# Mutations of a minibinder against a Collinsella NusG-like protein

The binder covered a surface of strands, flanking loops and short helical stretches on the NusG-like N-terminal domain-containing protein from Collinsella. This surface mixed hydrophobic side chains with polar and charged ones. All structures and binding effects described here were predicted by computation, and none was measured.

Target sequence: MTDNRQGWYAVHVGVGREEAMASRISRVLQGCGLEEAFFPKFEVEQKFHGEWKRVLKPLWPGYIIVATRLPDALVKGCAELSEYAHVVEVGGEPAALVSPAAELVRAWTDPGDRVVSLSTGVKERDNMTVLQGPLVGSEHLIETMNRHKGIAVLGVDGLDGKGRMRIGLRVLPGDKISNIDF

Starting binder sequence: MSAEELFEAFKKMSKKSRKKFLKVLLKALKAYRKYLKKYGGSEEDQREFRELVAIFIEFYEEELEKAEQ

Here is the predicted structure of the unmutated complex.
């Protein structure tokens, strides 16, 4: 058997249907080469009505990831569902994800818990130091920061090809404690 | 001293002293992180670093809440 193409495959589904479709695909393809089907998300801390809350947001709305040894079985299984599910293809064939964004999800999350956890850092003038979370040691990936939304925009294209990958980053204002006027 | 005991002592410090403590702790954490990145450190060192970061964040959050009142 020479068609074992183990890897992660993107599957386009209806926005808002990602969790349900990941579960359904997992059940239908149980024992058919499937290792995992998941909806990747990230944790962000945002302020609502004066209270800080941690919430989960989709990394890429409308996309789930399926880890499988048998992508052709995945295509067939998706085609037999009564609901839209389309395995992303290149040249008419399922294409394993080799993007930097997928590698980051692989590095930053674990099977059964595909949420990129919140990073916490301290910014002093133009210097960002991440102390906690997946961005520890990877500060160079941060391209811009939306501090109002608690989101770091990374210099990595998203899986959907429509923009930069975004994850949660909580920034403590180090300038206020770096005041040397004592 | 336990983390709870340290936190209670921190809260009793003057505002000026709390800010100085956080400044010193942040400097120490940045140096420790640089050391661990360069040399890897033992698993115990990595755990100690994470514990110190947790302490810093908790104390910093307390200071930020007081500043907003």
């Amino acid at each position: 058997m020479t068609d074992n193409r183990q890897g992660w495959y993107a599957v386009h589904v209806g926005v808002g249907r990602e969790e349900a479709m990941a579960s359904r695909i997992s059940r239908v393809l149980q024992g058919c080469g499937l290792e995992e089907a998941f909806f990747p998300k990230f944790e962000v801390e945002q302020k609502f009505h004066g209270e800080w809350k941690r919430v989960l947001k989709p990394l890429w709305p409308g996309y789930i990831i399926v880890a499988t040894r048998l992508p052709d079985a995945l295509v067939k299984g998706c085609a037999e569902l009564s609901e839209y599910a389309h395995v992303v293809e290149v040249g008419g064939e399922p294409a394993a994800l080799v993007s930097p964004a997928a590698e980051l999800v692989r590095a930053w999350t674990d099977p059964g818990d595909r949420v990129v956890s919140l990073s916490t850092g301290v910014k002093e003038r133009d210097n960002m130091t991440v102390l906690q979370g997946p961005l520890v040691g990877s500060e160079h990936l941060i391209e811009t920061m939306n501090r109002h939304k608690g989101i770091a925009v990374l210099g990595v294209d998203g899986l959907d090809g429509k923009g930069r990958m975004r994850i949660g980053l909580r920034v403590l204002p180090g300038d206020k404690i770096s005041n040397i006027d004592f | 001293m336990s983390a709870e005991e340290l936190f209670e002592a921190f809260k009793k410090m003057s505002k000026k002293s709390r800010k100085k403590f956080l400044k010193v702790l942040l400097k120490a954490l940045k140096a420790y992180r640089k050391y661990l990145k360069k040399y890897g450190g033992s698993e115990e060192d990595q755990r100690e670093f994470r514990e110190l970061v947790a302490i810093f964040i908790e104390f910093y959050e307390e200071e930020l809440e007081k500043a907003e009142q």

The 69-residue binder used its second and third helices. From helix 3, V53, F56, I57, Y60 and L64 covered a largely hydrophobic stretch that included target L131, L172, P173 and I177, while E61 paired with target R170. From helix 2, L22, K23 and L26 met target I177, S178 and V122, respectively, and K30 and R33 formed salt bridges with target E124 and E139.

In each round, a mutation was made in the best binder so far, called the reference, and judged against it. The starting design was the first reference.

## Round 1: E61W

With E61W in helix 3, the design ranked worse, and the reference was retained. The glutamate had formed a salt bridge with target R170, which tryptophan cannot do. Losing that charge pair was a plausible cause, although the mutant could not be placed reliably on the target.

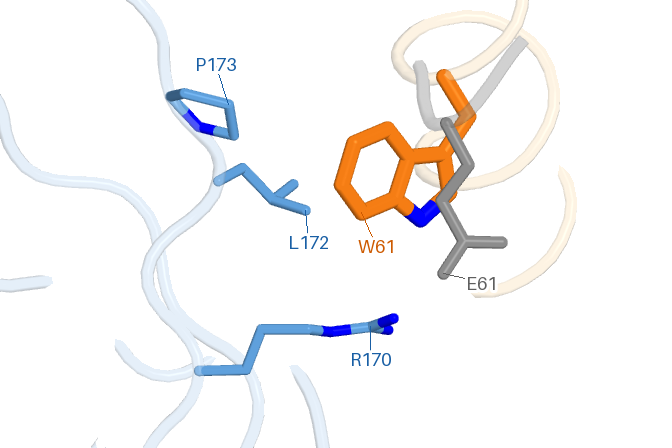
E61W is shown with the old side chain in gray, the new one in orange, and target R170, L172 and P173 in blue. Dashes in these pictures mark polar contacts in a single prediction; the text follows the consensus of the predictions, so the two can differ.

## Round 2: V53A

V53A in helix 3 made the modelled interaction far stronger and was carried forward. Both valine and alanine rested against target L131, but with alanine present, binder L29 also reached that leucine. Removing the branched side chain probably let the helices fit more closely around target L131, and alanine's preference for helices may have helped.

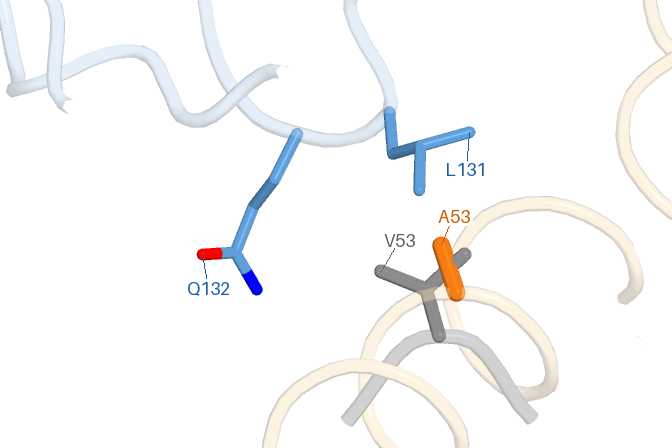
V53A is shown beside target L131 and Q132.

## Round 3: K37N

The K37N mutant was predicted to bind better and became the reference. In helix 2, lysine had only grazed target G137, whereas asparagine hydrogen-bonded to target E139. Elsewhere, binder K15 engaged target D181 and F182, while binder R33 lost its salt bridge to target E139 and binder F56 left target V122. The shorter polar side chain appeared to suit this edge of the site.

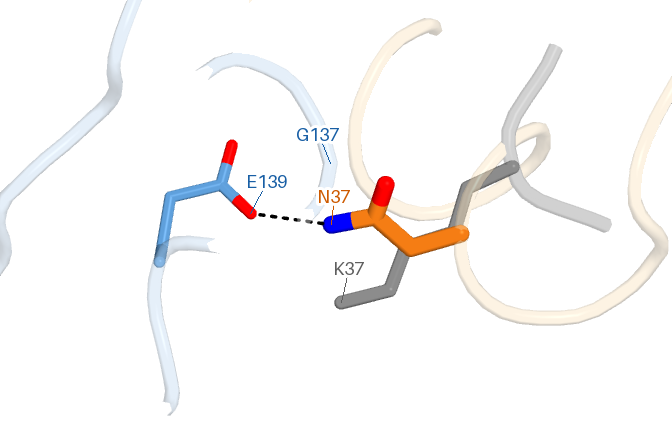
K37N is shown with target G137 and E139.

## Round 4: E68N

E68N left the ranking about the same and was not kept. Neither side chain, near the end of helix 3, made lasting contact with the target, which probably explained why removing the charge mattered little.

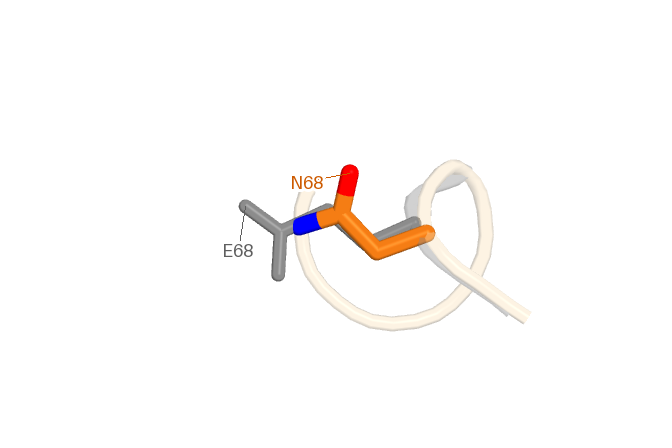
E68N is shown with no target residue near enough to be drawn.

## Round 5: K15L

Predicted binding was essentially unchanged by K15L in helix 2, so lysine stayed. It had formed a salt bridge with target D181 and a hydrogen bond to the backbone of target F182, and leucine replaced neither. Several other helix 2 contacts disappeared, while binder L64 gained one with target K176. The links from binder K15 to the target's tail thus seemed dispensable.

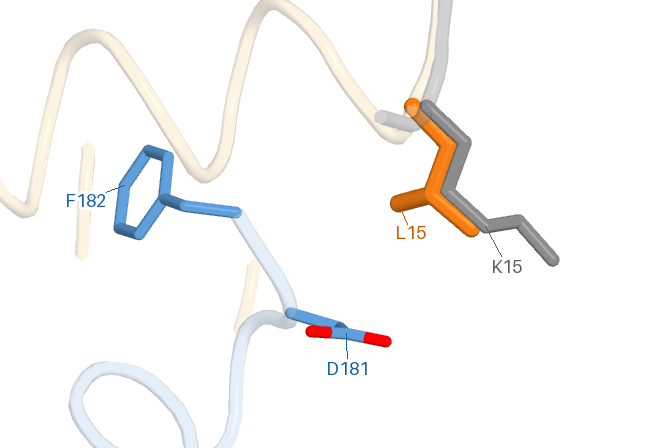
K15L is shown near target D181 and F182.

## Round 6: L29I

L29I in helix 2 weakened the modelled interaction and was dropped. Leucine had sat against target L131, but isoleucine only brushed it, and binder K15, L22 and K23 also lost contacts. Since the two side chains are equal in size, shape was the likely cause: isoleucine branches nearer the backbone and presents a different tip.

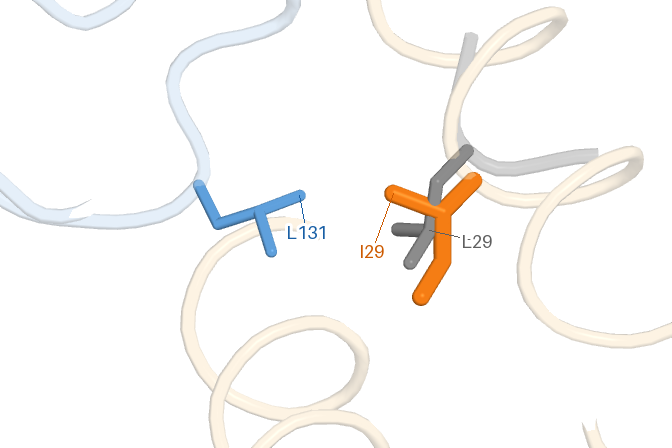
L29I is shown next to target L131.

## Round 7: I57D

The design carrying I57D in helix 3 ranked far worse and was discarded. Isoleucine had covered target T120, L131 and Q132, whereas no dependable bound arrangement emerged with aspartate. The mutation probably removed hydrophobic packing and put a charge where it would be costly to bury.

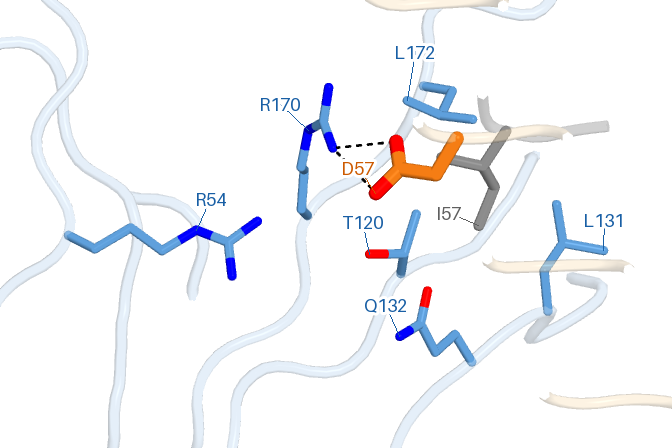
I57D is shown among target R54, T120, L131, Q132, R170 and L172.

## Round 8: L64D

L64D in helix 3 had little effect on predicted binding, and the reference stood. Leucine's contact with target P173 gave way to a salt bridge between aspartate and target K176. Binder L22 and F56 gained hydrophobic contacts, while binder K15 released the target's tail. These changes may have offset one another.

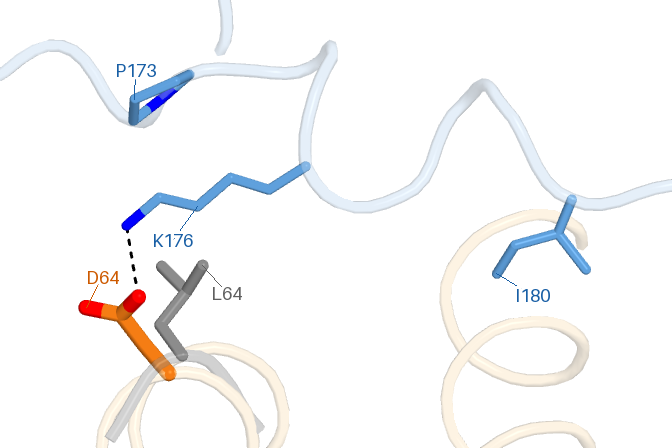
L64D is shown with target P173, K176 and I180.

## Round 9: N37S

After N37S in helix 2, the design was predicted to bind worse, so asparagine remained. Serine lost the hydrogen bond to target E139 and found no stable partner. Binder K20 and K23 also replaced K15 against target F182. With lysine and serine both ranking below it, asparagine seemed to have a suitable reach for target E139.

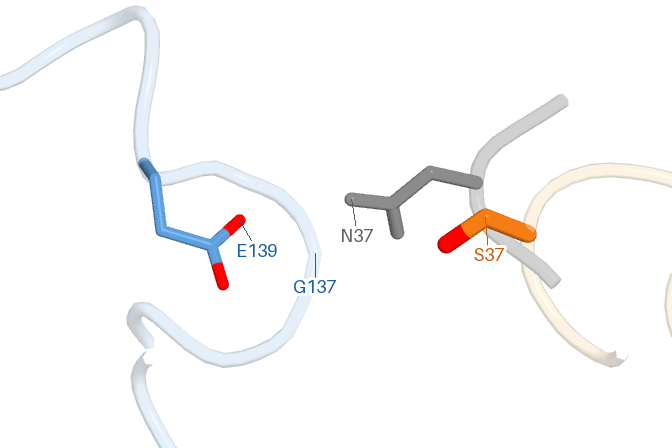
N37S is shown beside target G137 and E139.

## Round 10: E63L

The E63L mutant ranked about level with the reference and was not adopted. In helix 3, glutamate had lain against target F182, but leucine made no persistent contact despite being more hydrophobic. Binder F56 regained target V122, and some helix 2 contacts were lost. Position 63 appeared to contribute little.

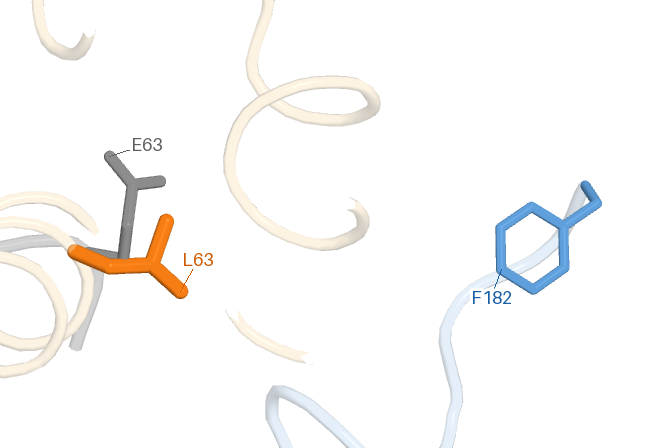
E63L is shown near target F182.

## Round 11: R33Y

The modelled interaction became far weaker with R33Y in helix 2, and arginine was retained. It had lain across target T129 and V136. Tyrosine kept contact with target V136 and hydrogen-bonded to target E139 and the G137 backbone, but left T129, while binder K15 detached from the tail. The contacts did not readily explain so large a loss, though a rigid ring may have fitted less well than a flexible, positive side chain.

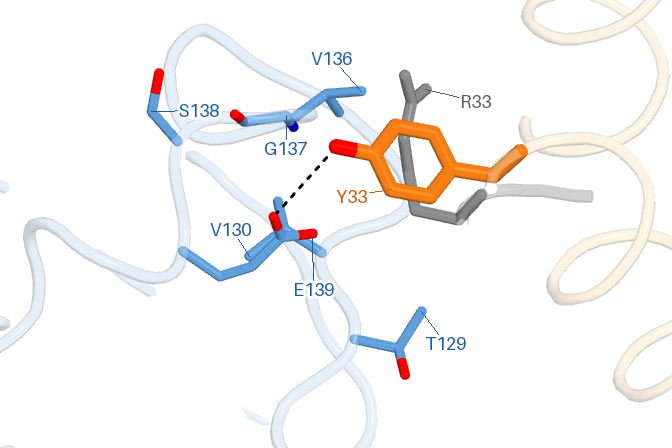
R33Y is shown among target T129, V130, V136, G137, S138 and E139.

## Round 12: F49M

F49M in helix 3 gave a design predicted to bind far worse, which was set aside. Phenylalanine had spanned target L131 and V136. Methionine held neither, and the binder shifted on the target, rearranging its helix 2 contacts. The broad aromatic ring probably anchored the binder in a way that a flexible hydrophobic chain could not.

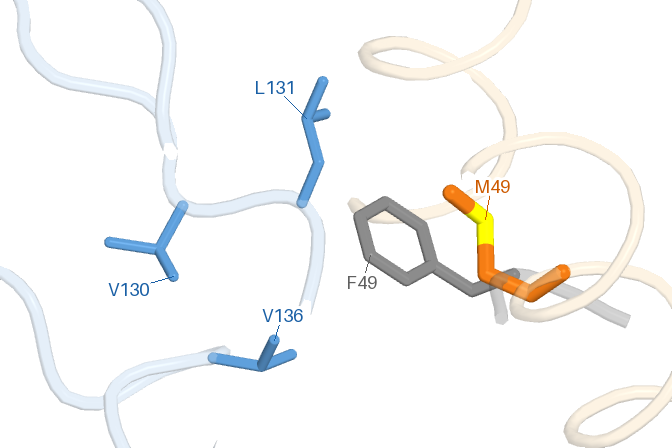
F49M is shown with target V130, L131 and V136.

## Round 13: K23R

K23R in helix 2 made no appreciable difference to the ranking and was not carried forward. Lysine had touched target I177 and S178. Arginine hydrogen-bonded to both of their backbones and also reached target I180 and F182, but binder K15 lost its hold on the tail. One set of contacts in this region may simply have replaced another.

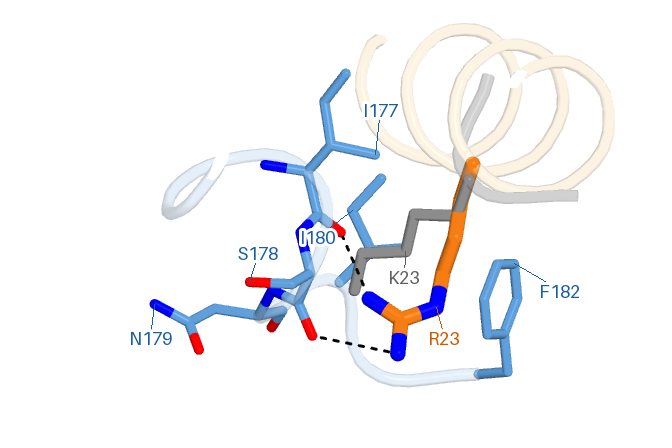
K23R is shown alongside target I177, S178, N179, I180 and F182.

## Round 14: K30T

K30T in helix 2 strengthened the modelled interaction, and the mutant became the reference. Lysine had formed a salt bridge with target E124 and leaned on target T129, whereas threonine hydrogen-bonded to T129. Binder L26 now met target E124, and binder R33 recovered its salt bridge with target E139, although binder K15 and K19 lost hydrogen bonds to the tail. The shorter side chain may have let helix 2 settle more favorably against the strands.

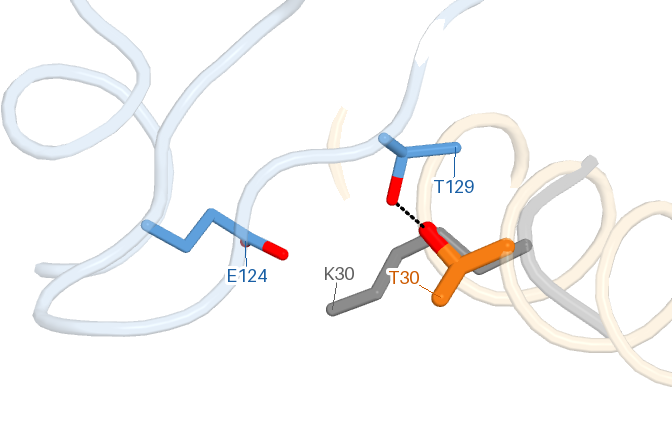
K30T is shown beside target E124 and T129.

## Round 15: K23R

Made in the reference that now contained T30, K23R again left predicted binding about the same and was not kept. Here lysine had contacted target I177 and F182 and hydrogen-bonded to the I180 backbone, while arginine retained only I177. Arginine had therefore added contacts in one background and shed them in another with the same outcome, suggesting that they carried little weight.

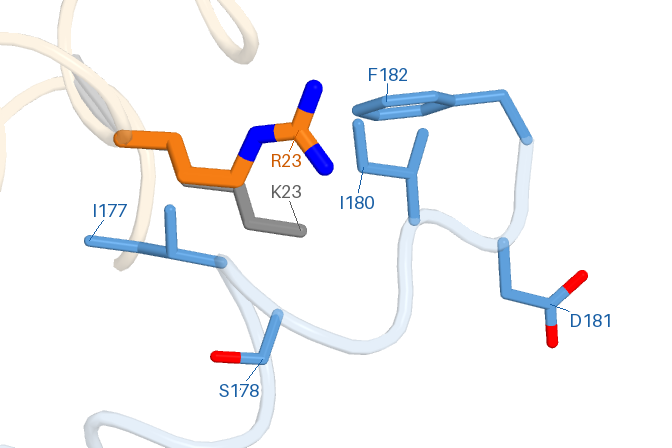
K23R is shown near target I177, S178, I180, D181 and F182.

## Round 16: R33V

With R33V in helix 2, the design ranked far worse, leaving the reference in place. Valine only skimmed target T129, V136 and G137 and could not replace arginine's salt bridge to target E139. Binder N37 also switched its hydrogen bond from target E139 to the G137 backbone. Together with the tyrosine result, this suggested that the position needed arginine's length and flexibility, and probably its charge.

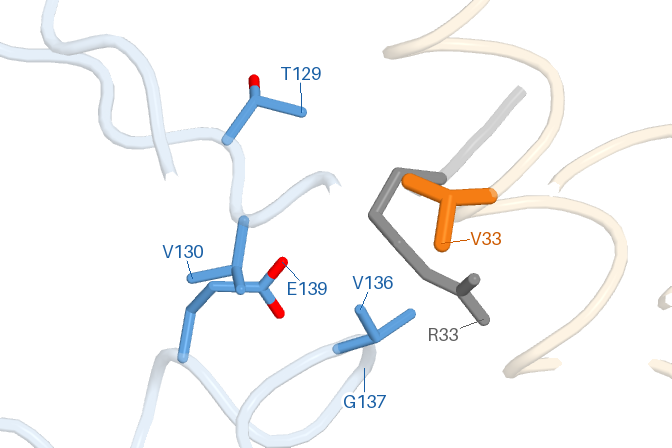
R33V is shown among target T129, V130, V136, G137 and E139.

## Round 17: V24I

The modelled interaction was about as strong after V24I in helix 2, and valine stayed. Valine had touched target F182, while the larger isoleucine made no consistent contact. Once more, a contact with the target's last residue seemed expendable.

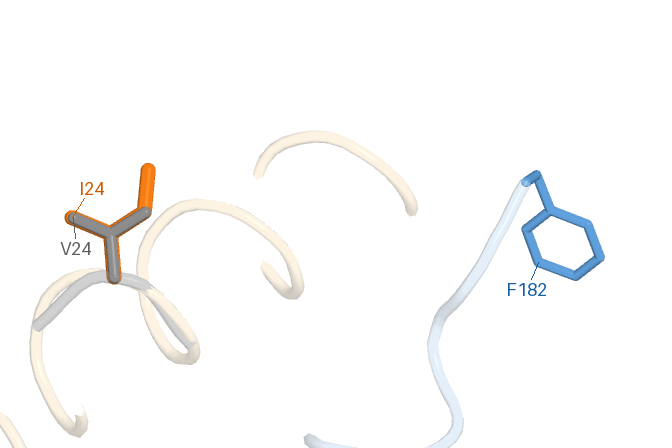
V24I is shown with target F182.

## The final design

The best design was the reference from round 14, which carried V53A+K37N+K30T. It ranked far better than the starting design, and its interface was predicted with confidence.

Final binder sequence: MSAEELFEAFKKMSKKSRKKFLKVLLKALTAYRKYLNKYGGSEEDQREFRELAAIFIEFYEEELEKAEQ

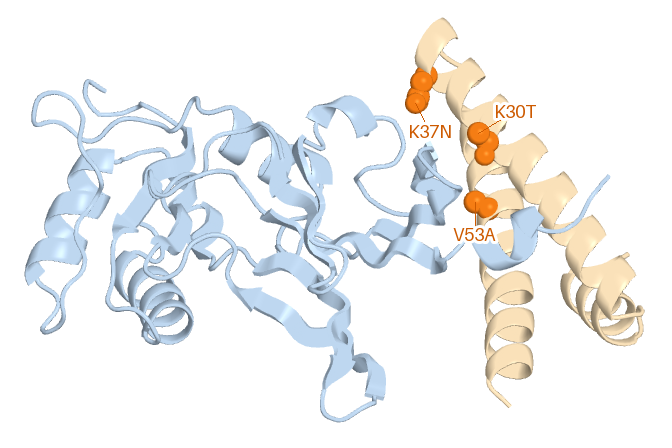
The whole final complex is shown with the target in pale blue, the binder in pale orange, and side chains that differ from the start as orange spheres.

## What the target wanted from a binder

The predictions favored a closely fitted hydrophobic cluster around target L131: an aromatic ring at binder position 49, leucine at 29, isoleucine at 57 and a small alanine at 53. Hydrophobicity alone was not enough, since methionine at 49, isoleucine at 29 and valine at 53 all ranked lower. Aspartate at 57 was strongly disfavored. Binder F56 and Y60 extended the cluster toward target L172, P173 and I177, but their importance was not tested.

Around this cluster, the predictions favored polar side chains of suitable reach: arginine at binder position 33 and asparagine at 37 for target E139, threonine at 30 for target T129, and glutamate at 61 for target R170. The replacements to avoid were tyrosine or valine at 33, serine or lysine at 37, and tryptophan at 61.

The mutations tried at binder positions 15, 23, 24, 63, 64 and 68, which faced the target's C-terminal region or made no lasting contact, changed little. Predicted binding appeared to depend more on the fit around target L131, T129 and E139 than on extra contacts with the tail.